# Shaping a minibinder against a DUF424 protein

The target is a DUF424-containing protein from a mine drainage metagenome, possibly just one domain of it: MAPDPVEPDLGYVMRVHRVRAEFLVAACDAELLGRDLPVGTAGRTVKVTPEFYGERRVTRDELLWALQRATIANLLGARTLRLAQEGGFVDPTDAGDLGGVPHAEIFAMLG

The starting design is a 69-residue minibinder: MNKVFDYKNLEKFYDLSKEELVEKAKKIVKEYKGSREAIKQAYIILWLAGVPPSEMEEIIEKALEEIEQ

This is the structural model for those sequences.
């Protein structure tokens, strides 16, 4: 068995939105950009846009660092959610999905 | 460690129209006087509505202005 380390450490995109006192981290698996994800039963979709999730690839460490600071996080994709679970930000039982794509909203506890 | 937002609560909004979601977000901000929790909920609802980030900010700021009497 020969474990090769050629794994993409830049498989995520991320964008920070600041509104008032909130620090919103939007992050997703980079390959999800541009997709329309189904929501509900009436044919509505949400588009995975770079304006919300970002265009710049980030490392797993950079994403975890941002999540430590987030007051809100919006996370899409199996790779992104797995990372957030590893970091202790997401309980696996609290994640949902949009058309088979894992989704979680992290909502900072009221201080 | 922060608690993950309860996904089942978000699901109750899934079948609302974009217009209904926008109005819900604005109503929450105004009803709770712009509290931090209300603003956080408004952001999530506006995202679900497909509202672009620049418009999210405009909608939230407008709702906050409407709180003033």
């Amino acid at each position: 068995m020969a474990p090769d380390p050629v794994e993409p450490d830049l498989g995520y995109v991320m964008r920070v939105h600041r509104v008032r006192a909130e620090f919103l981290v939007a992050a997703c698996d980079a390959e999800l950009l541009g997709r329309d994800l189904p929501v509900g039963t009436a044919g509505r979709t949400v588009k995975v846009t770079p304006e919300f999730y970002g265009e710049r690839r980030v490392t797993r460490d950079e994403l975890l660092w941002a999540l430590q600071r987030a007051t809100i996080a919006n996370l899409l994709g199996a790779r992104t959610l797995r990372l957030a679970q590893e970091g202790g930000f997401v309980d696996p039982t609290d994640a949902g999905d949009l058309g088979g794509v894992p989704h979680a909203e992290i909502f900072a506890m009221l201080g | 460690m922060n608690k993950v937002f309860d996904y089942k609560n978000l699901e109750k909004f899934y079948d609302l129209s974009k217009e209904e979601l926008v109005e819900k977000a604005k109503k929450i901000v105004k009803e709770y006087k712009g509290s931090r929790e209300a603003i956080k909920q408004a952001y999530i609802i506006l995202w679900l509505a497909g509202v672009p980030p620049s418009e999210m900010e405009e909608i939230i700021e407008k709702a906050l202005e409407e709180i003033e009497q």

The site is largely β-strand, with hydrophobic target residues such as Val19, Leu24, Ile72, Leu98 and Phe107 mixed among the charged Glu22 and Glu105. Neighboring target loops supply Arg20 and Arg44. The binder meets this surface with its N-terminal strand, the following loop, and its second and third helices. All structures and outcomes here are computed, not measured.

## Step 1: Arg36Ser and Leu48Glu

Binder Arg36 forms a salt bridge with target Glu22, while Leu48 rests on target Val39. Under these substitutions, predicted affinity moves downward. Ser36 still hydrogen-bonds to Glu22, but Glu48 leaves Val39 and lies near target Glu105. Like-charge repulsion is a plausible cause, and the start remains the running best.

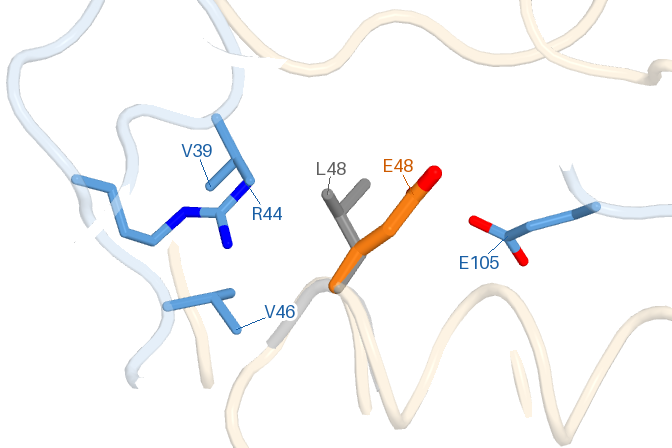
Leu48Glu near target Val39, Arg44 and Glu105, with the old side chain gray, the new one orange and target residues blue. Only one of the repeated predictions is pictured each time, with dashes for its possible hydrogen bonds; the text counts only contacts that most of the models share.

## Step 2: Leu16Glu and Leu21Ala

Binder Leu16 hydrogen-bonds through its backbone to target Arg44, which Leu21 only grazes. According to the prediction, the pair makes the binder worse at holding the target. The hydrogen bond disappears despite the complementary charge of Glu16. Perhaps the leucines help position this loop, and both stay.

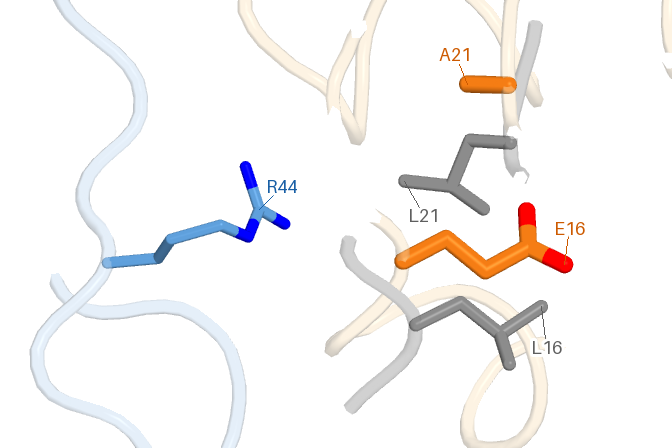
Leu16Glu and Leu21Ala beside target Arg44.

## Step 3: Tyr7Trp and Leu48Glu

Binder Tyr7 lies against target Gly96 and His103, and Leu48 against target Val39. When both are replaced, binding should weaken sharply. No reliable pose emerges, so the variant is dropped. Glu48 is already suspect, and the bulkier indole may compound the problem.

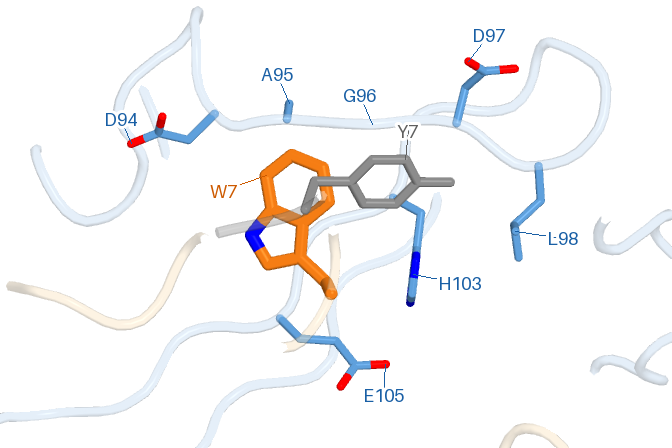
Tyr7Trp among target Asp94, Gly96, His103 and Glu105.

## Step 4: Tyr7Leu, Tyr14His, Tyr43Phe and Leu48Gln

Alongside Tyr7 and Leu48, this step alters binder Tyr14, which covers target Val39, Gly40 and Leu98, and Tyr43, which covers target Val19 and Leu24. The variant's predicted engagement fades. Phe43 and Gln48 keep their packing partners, but Leu7 loses target Gly96, and His14 moves to target Ala42 and Arg44. Reduced coverage around Leu98 may be responsible. Nothing carries forward.

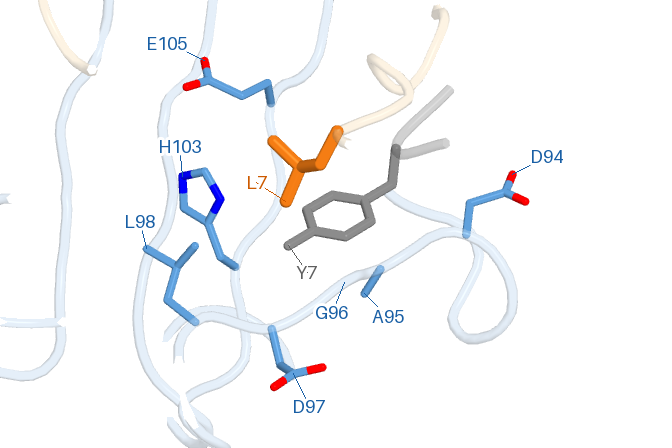
Tyr7Leu near target Gly96, Leu98 and His103.

## Step 5: Val4Trp

Consider Val4Trp, where the binder's valine brushes target Phe89 and its neighbors. It is predicted to leave binding about the same. Trp4 settles against Phe89, but this aromatic contact apparently adds little, and Val4 stays.

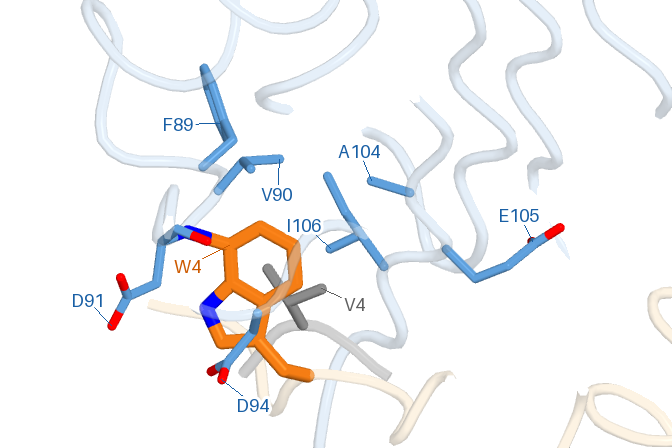
Val4Trp beside target Phe89, Val90 and Asp94.

## Step 6: Ile39Gln

Binder Ile39 makes only glancing contact with target Arg20 and Glu22. Under Ile39Gln, computed affinity hardly moves. Gln39 hydrogen-bonds to Arg20, while binder Leu48 slips off target Val39. An exposed hydrogen bond competes with water and may bring little, so the running best stands.

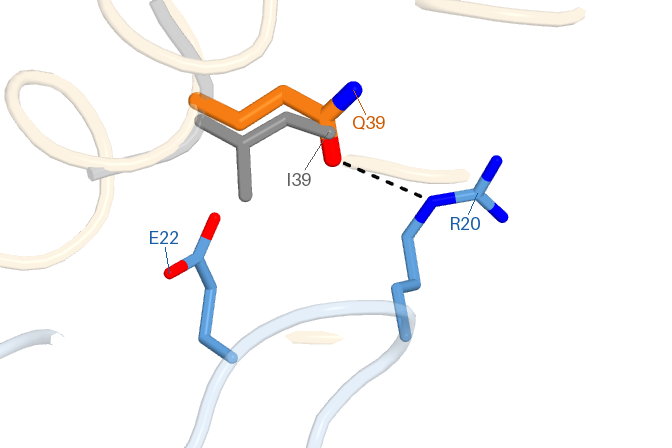
Ile39Gln beside target Arg20 and Glu22.

## Step 7: Met1Ser, Val4Asn, Arg36His and Glu57Tyr

Binder Met1 and Val4 have little or no target contact, Arg36 pairs with target Glu22, and Glu57 leans on target Val19. According to the prediction, this set makes the binder no better or worse, and it is not kept. Tyr57 retains Val19, and His36 hydrogen-bonds to Glu22. The salt bridge therefore looks dispensable, which points toward Glu48 in step 1.

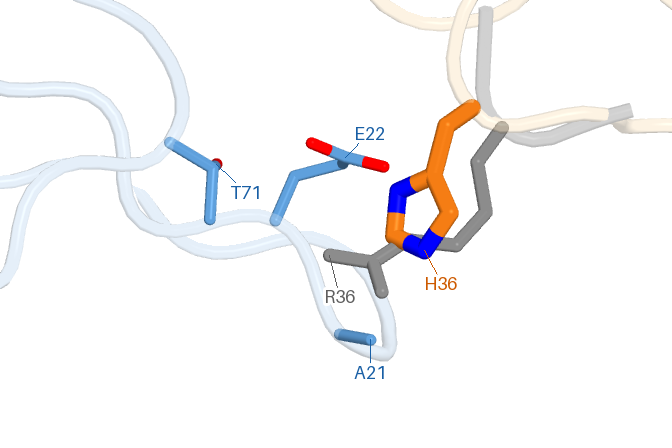
Arg36His near target Ala21, Glu22 and Thr71.

## Step 8: Ile39Lys and Tyr43Leu

Binder Ile39 skirts target Arg20, and Tyr43 spans target Val19 and Leu24. With both substitutions applied, binding should weaken. Lys39 puts a positive charge beside Arg20, Leu43 no longer reaches Leu24, and the pose shifts. Repulsion and lost packing could each contribute, and neither substitution is retained.

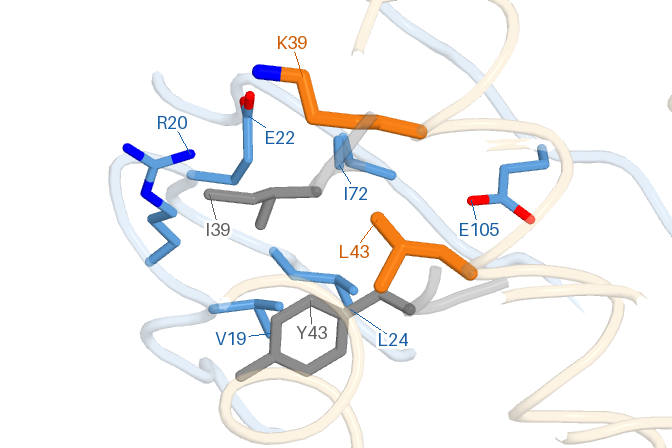
Tyr43Leu and Ile39Lys near target Val19, Arg20 and Leu24.

## Step 9: Lys40Arg and Ala49Arg

Binder Lys40 lies along target Glu22, Ile72 and Phe107 and hydrogen-bonds to the backbone of target Ala108; Ala49 grazes target Arg44. Predicted engagement remains steady. Arg40 keeps those contacts and adds a salt bridge to Glu22, but Arg49 crowds the like-charged Arg44, and binder Leu48 loses its contacts. The effects may cancel, and the running best is unchanged.

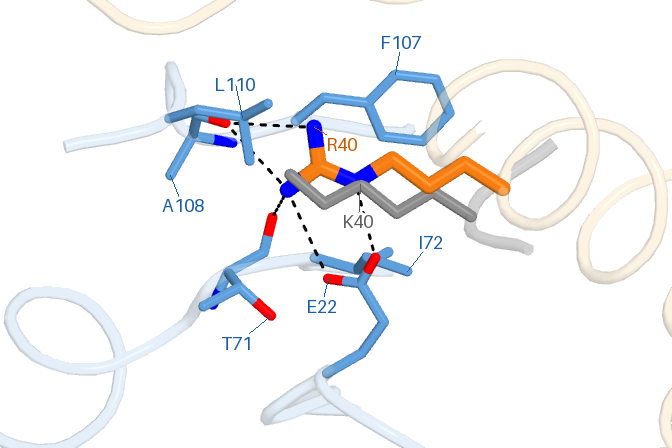
Lys40Arg among target Glu22, Ile72, Phe107 and Ala108.

## Step 10: Tyr14Val, Lys40Leu, Trp47Leu and Met56Val

Consider replacing binder Tyr14 and Lys40 together with Met56, which touches target Phe52, and Trp47. The tryptophan nestles among target Val46, Phe52, Asn74, Leu98 and His103 and hydrogen-bonds to target Tyr53. Predicted binding becomes far worse. The pose shifts, Leu47 touches only target Glu51 and Phe52, Val14 leaves Leu98, and Leu40 cannot supply the lysine's hydrogen bond. Emptying the tryptophan's pocket is a likely cause, though not isolated here. The set is discarded.

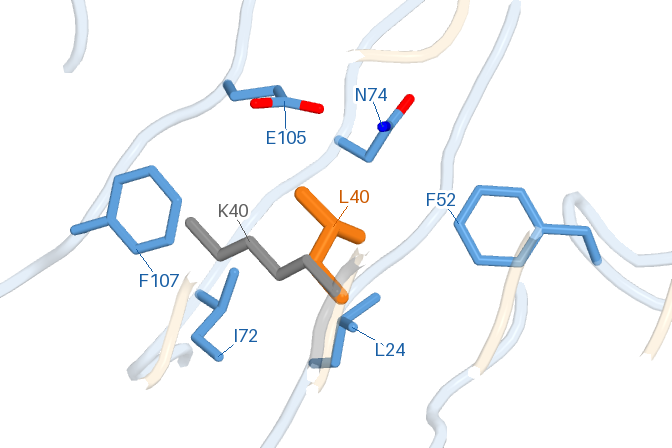
Lys40Leu near target Leu24, Ile72 and Phe107, with the old binder laid onto the new pose.

## Step 11: Leu10Phe, Tyr14Ser, Leu21Glu and Glu61Phe

Binder Leu10, Leu21 and Glu61 lightly touch target His103, Arg44 and Arg20, respectively, while Tyr14 covers target Val39 and Leu98. Under these substitutions, predicted affinity falls steeply, and they are dropped. There is no trustworthy pose to inspect, though serine would presumably leave that hydrophobic patch bare.

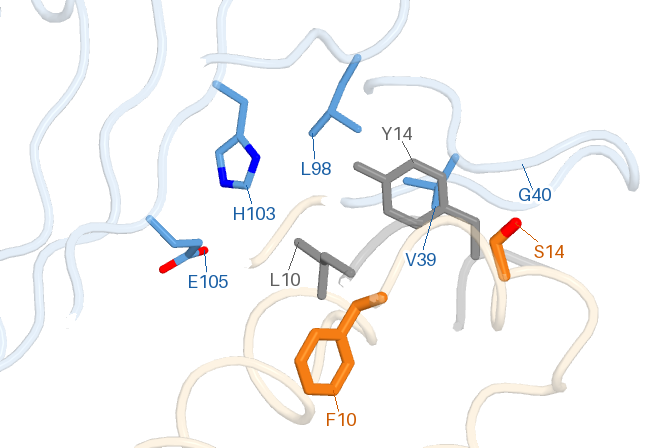
Tyr14Ser and Leu10Phe near target Val39, Leu98 and His103, with the variant laid onto the earlier pose.

## Step 12: Phe5His

Binder Phe5 rests on target Glu105 and pairs with it backbone to backbone. According to the prediction, Phe5His holds the target about equally well. His5 gives up that pairing and contacts target Phe107, hinting that the strand can sit in more than one way. The start is still the running best.

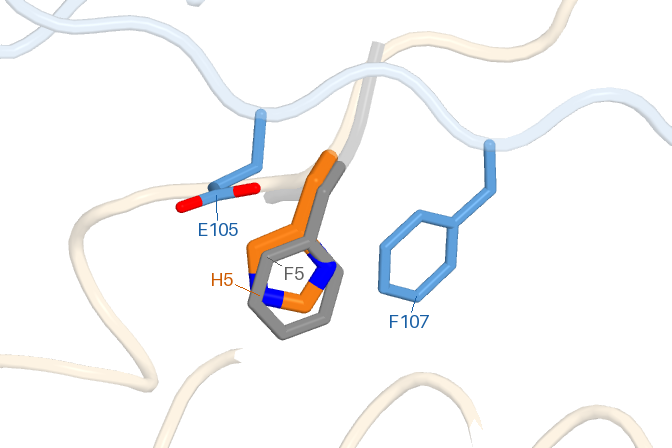
Phe5His beside target Glu105 and Phe107.

## Step 13: Lys3Arg, Phe5Tyr, Asp6Asn and Tyr32Glu

Binder Lys3 touches target Met109, Phe5 pairs with target Glu105, and Asp6 and Tyr32 have no lasting contacts. When all four are replaced, binding should strengthen. Arg3 pairs with the Met109 backbone, Asn6 hydrogen-bonds to the backbone of target Asp94, and binder Tyr7 takes over the Glu105 pairing. The strand seems to find a better register, perhaps helped by removing an acid near Asp94. All four enter the new running best.

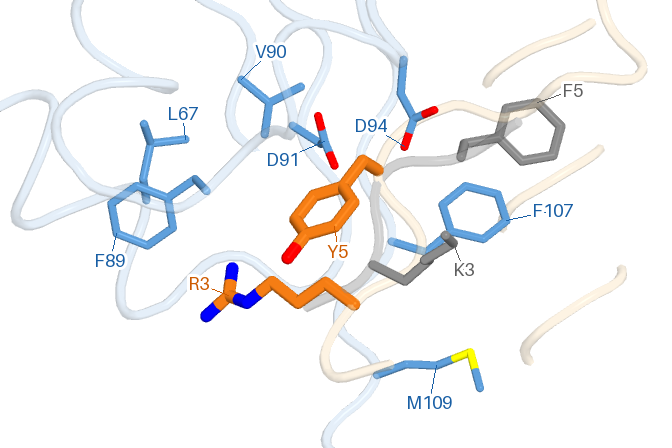
Phe5Tyr and Lys3Arg near target Phe89, Asp94, Phe107 and Met109.

## Step 14: Lys18His

Binder Lys18, in the first helix, has no persistent target contact. The variant's predicted engagement remains steady. His18 also stays clear of the target, which probably explains the indifference, and Lys18 is kept.

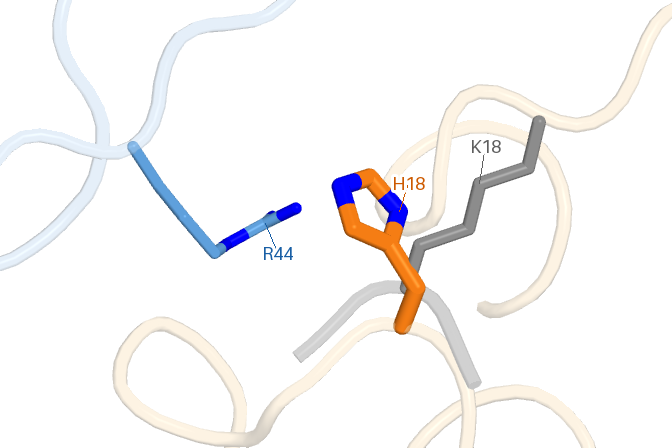
Lys18His with target Arg44.

## Step 15: Phe13Tyr and Ile44Met

Consider Phe13Tyr, away from the contact surface, with Ile44Met, where the binder's isoleucine sits on target Glu105 and Phe107. The pair is predicted to improve binding and joins the running best. Met44 keeps both partners, and Tyr13 gains none. The strand rearranges again: binder Val4 pairs with target Met109, and Tyr7 releases Glu105. Flexible methionine may accommodate this better than branched isoleucine, though the substitutions are not tested separately.

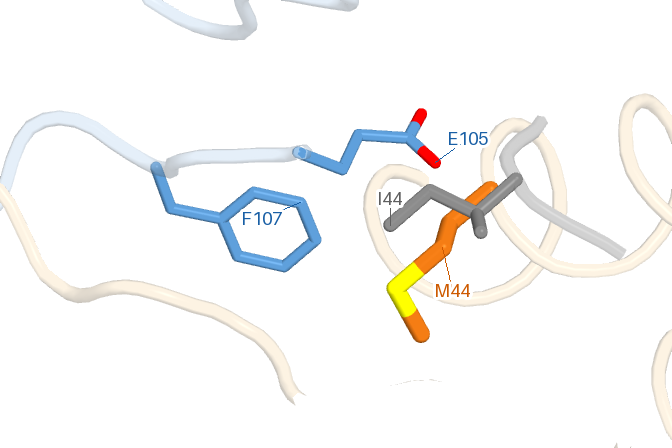
Ile44Met against target Glu105 and Phe107.

## Step 16: Lys8Tyr

Binder Lys8 now holds the backbone pairing with target Glu105 and lies on target Phe107. Under Lys8Tyr, predicted affinity moves upward, giving a new running best. Tyr8 keeps both interactions, while binder Asn6 gains Phe107 and Tyr5 hydrogen-bonds to the backbone of target Ala70. An aromatic ring against Phe107 plausibly steadies the whole strand.

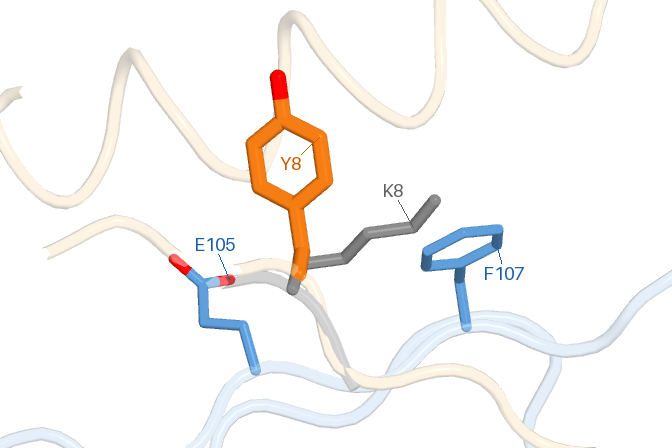
Lys8Tyr beside target Glu105 and Phe107.

## Step 17: Tyr14Met and Lys18Arg

Binder Tyr14 covers target Val39 and Leu98, and Lys18 now grazes target Arg44. According to the prediction, the pair makes little difference, and it is not adopted. Arg18 remains peripheral. Met14 loses Val39 but keeps Leu98, unlike histidine and valine earlier, so a long hydrophobic side chain may suffice.

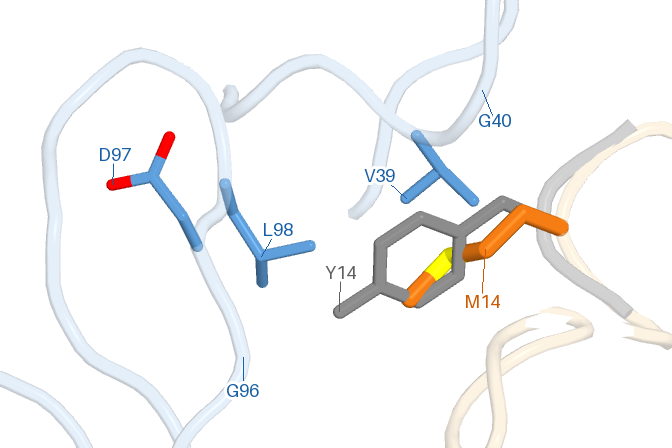
Tyr14Met near target Val39, Gly40 and Leu98.

## Step 18: Tyr8Asn and Glu37Asp

Binder Tyr8 pairs with target Glu105 and rests on target Phe107, while Glu37 brushes target Phe107, Ala108 and Leu110. When both are replaced, binding should weaken greatly, so the running best stands. Asn8 keeps the tyrosine's partners and Asp37 remains marginal, so the contacts do not explain the drop. Asparagine may simply bury less of Phe107 than tyrosine or lysine does.

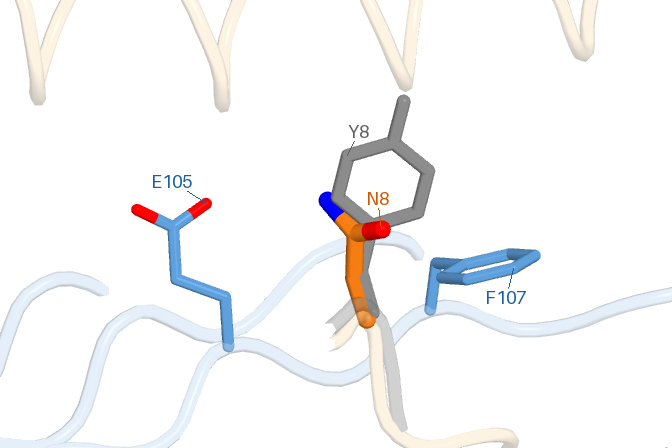
Tyr8Asn beside target Glu105 and Phe107.

## What this target wants

The best design comes from step 16 and carries Lys3Arg, Phe5Tyr, Asp6Asn, Lys8Tyr, Phe13Tyr, Tyr32Glu and Ile44Met. It is predicted to bind far better than the start, with a confidently modelled interface.

Its sequence is: MNRVYNYYNLEKYYDLSKEELVEKAKKIVKEEKGSREAIKQAYMILWLAGVPPSEMEEIIEKALEEIEQ

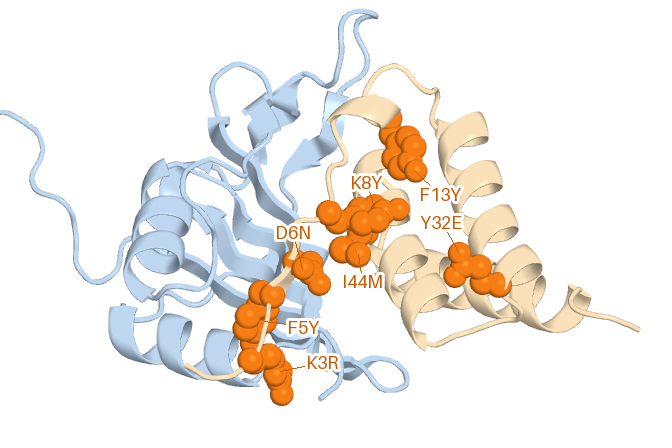
The final complex, with the target pale blue, the binder pale orange and side chains that differ from the start as orange spheres.

The predictions favor a binder strand that extends the target's sheet, with Val4, Asn6 and Tyr8 pairing with target Met109, Phe107 and Glu105. An aromatic side chain at binder position 8 suits target Phe107, and Tyr5 fits against target Phe89, Ile106 and Ala108.

On the binder's second helix, they favor keeping Trp47 in its pocket, an aromatic residue at 43 over target Val19 and Leu24, and hydrophobic Met44 and Leu48. Position 40 suits a long basic side chain that reaches the backbone of target Ala108. In the binder's loop, position 14 seems to need enough hydrophobic length to cover target Leu98, and Leu16 is worth preserving.

The predictions argue against shrinking these anchors, or placing an acid near target Glu105 or a base near target Arg20, although that evidence comes from combined substitutions. Extra contacts at the rim, such as those of Trp4 or Gln39, bring no clear predicted gain.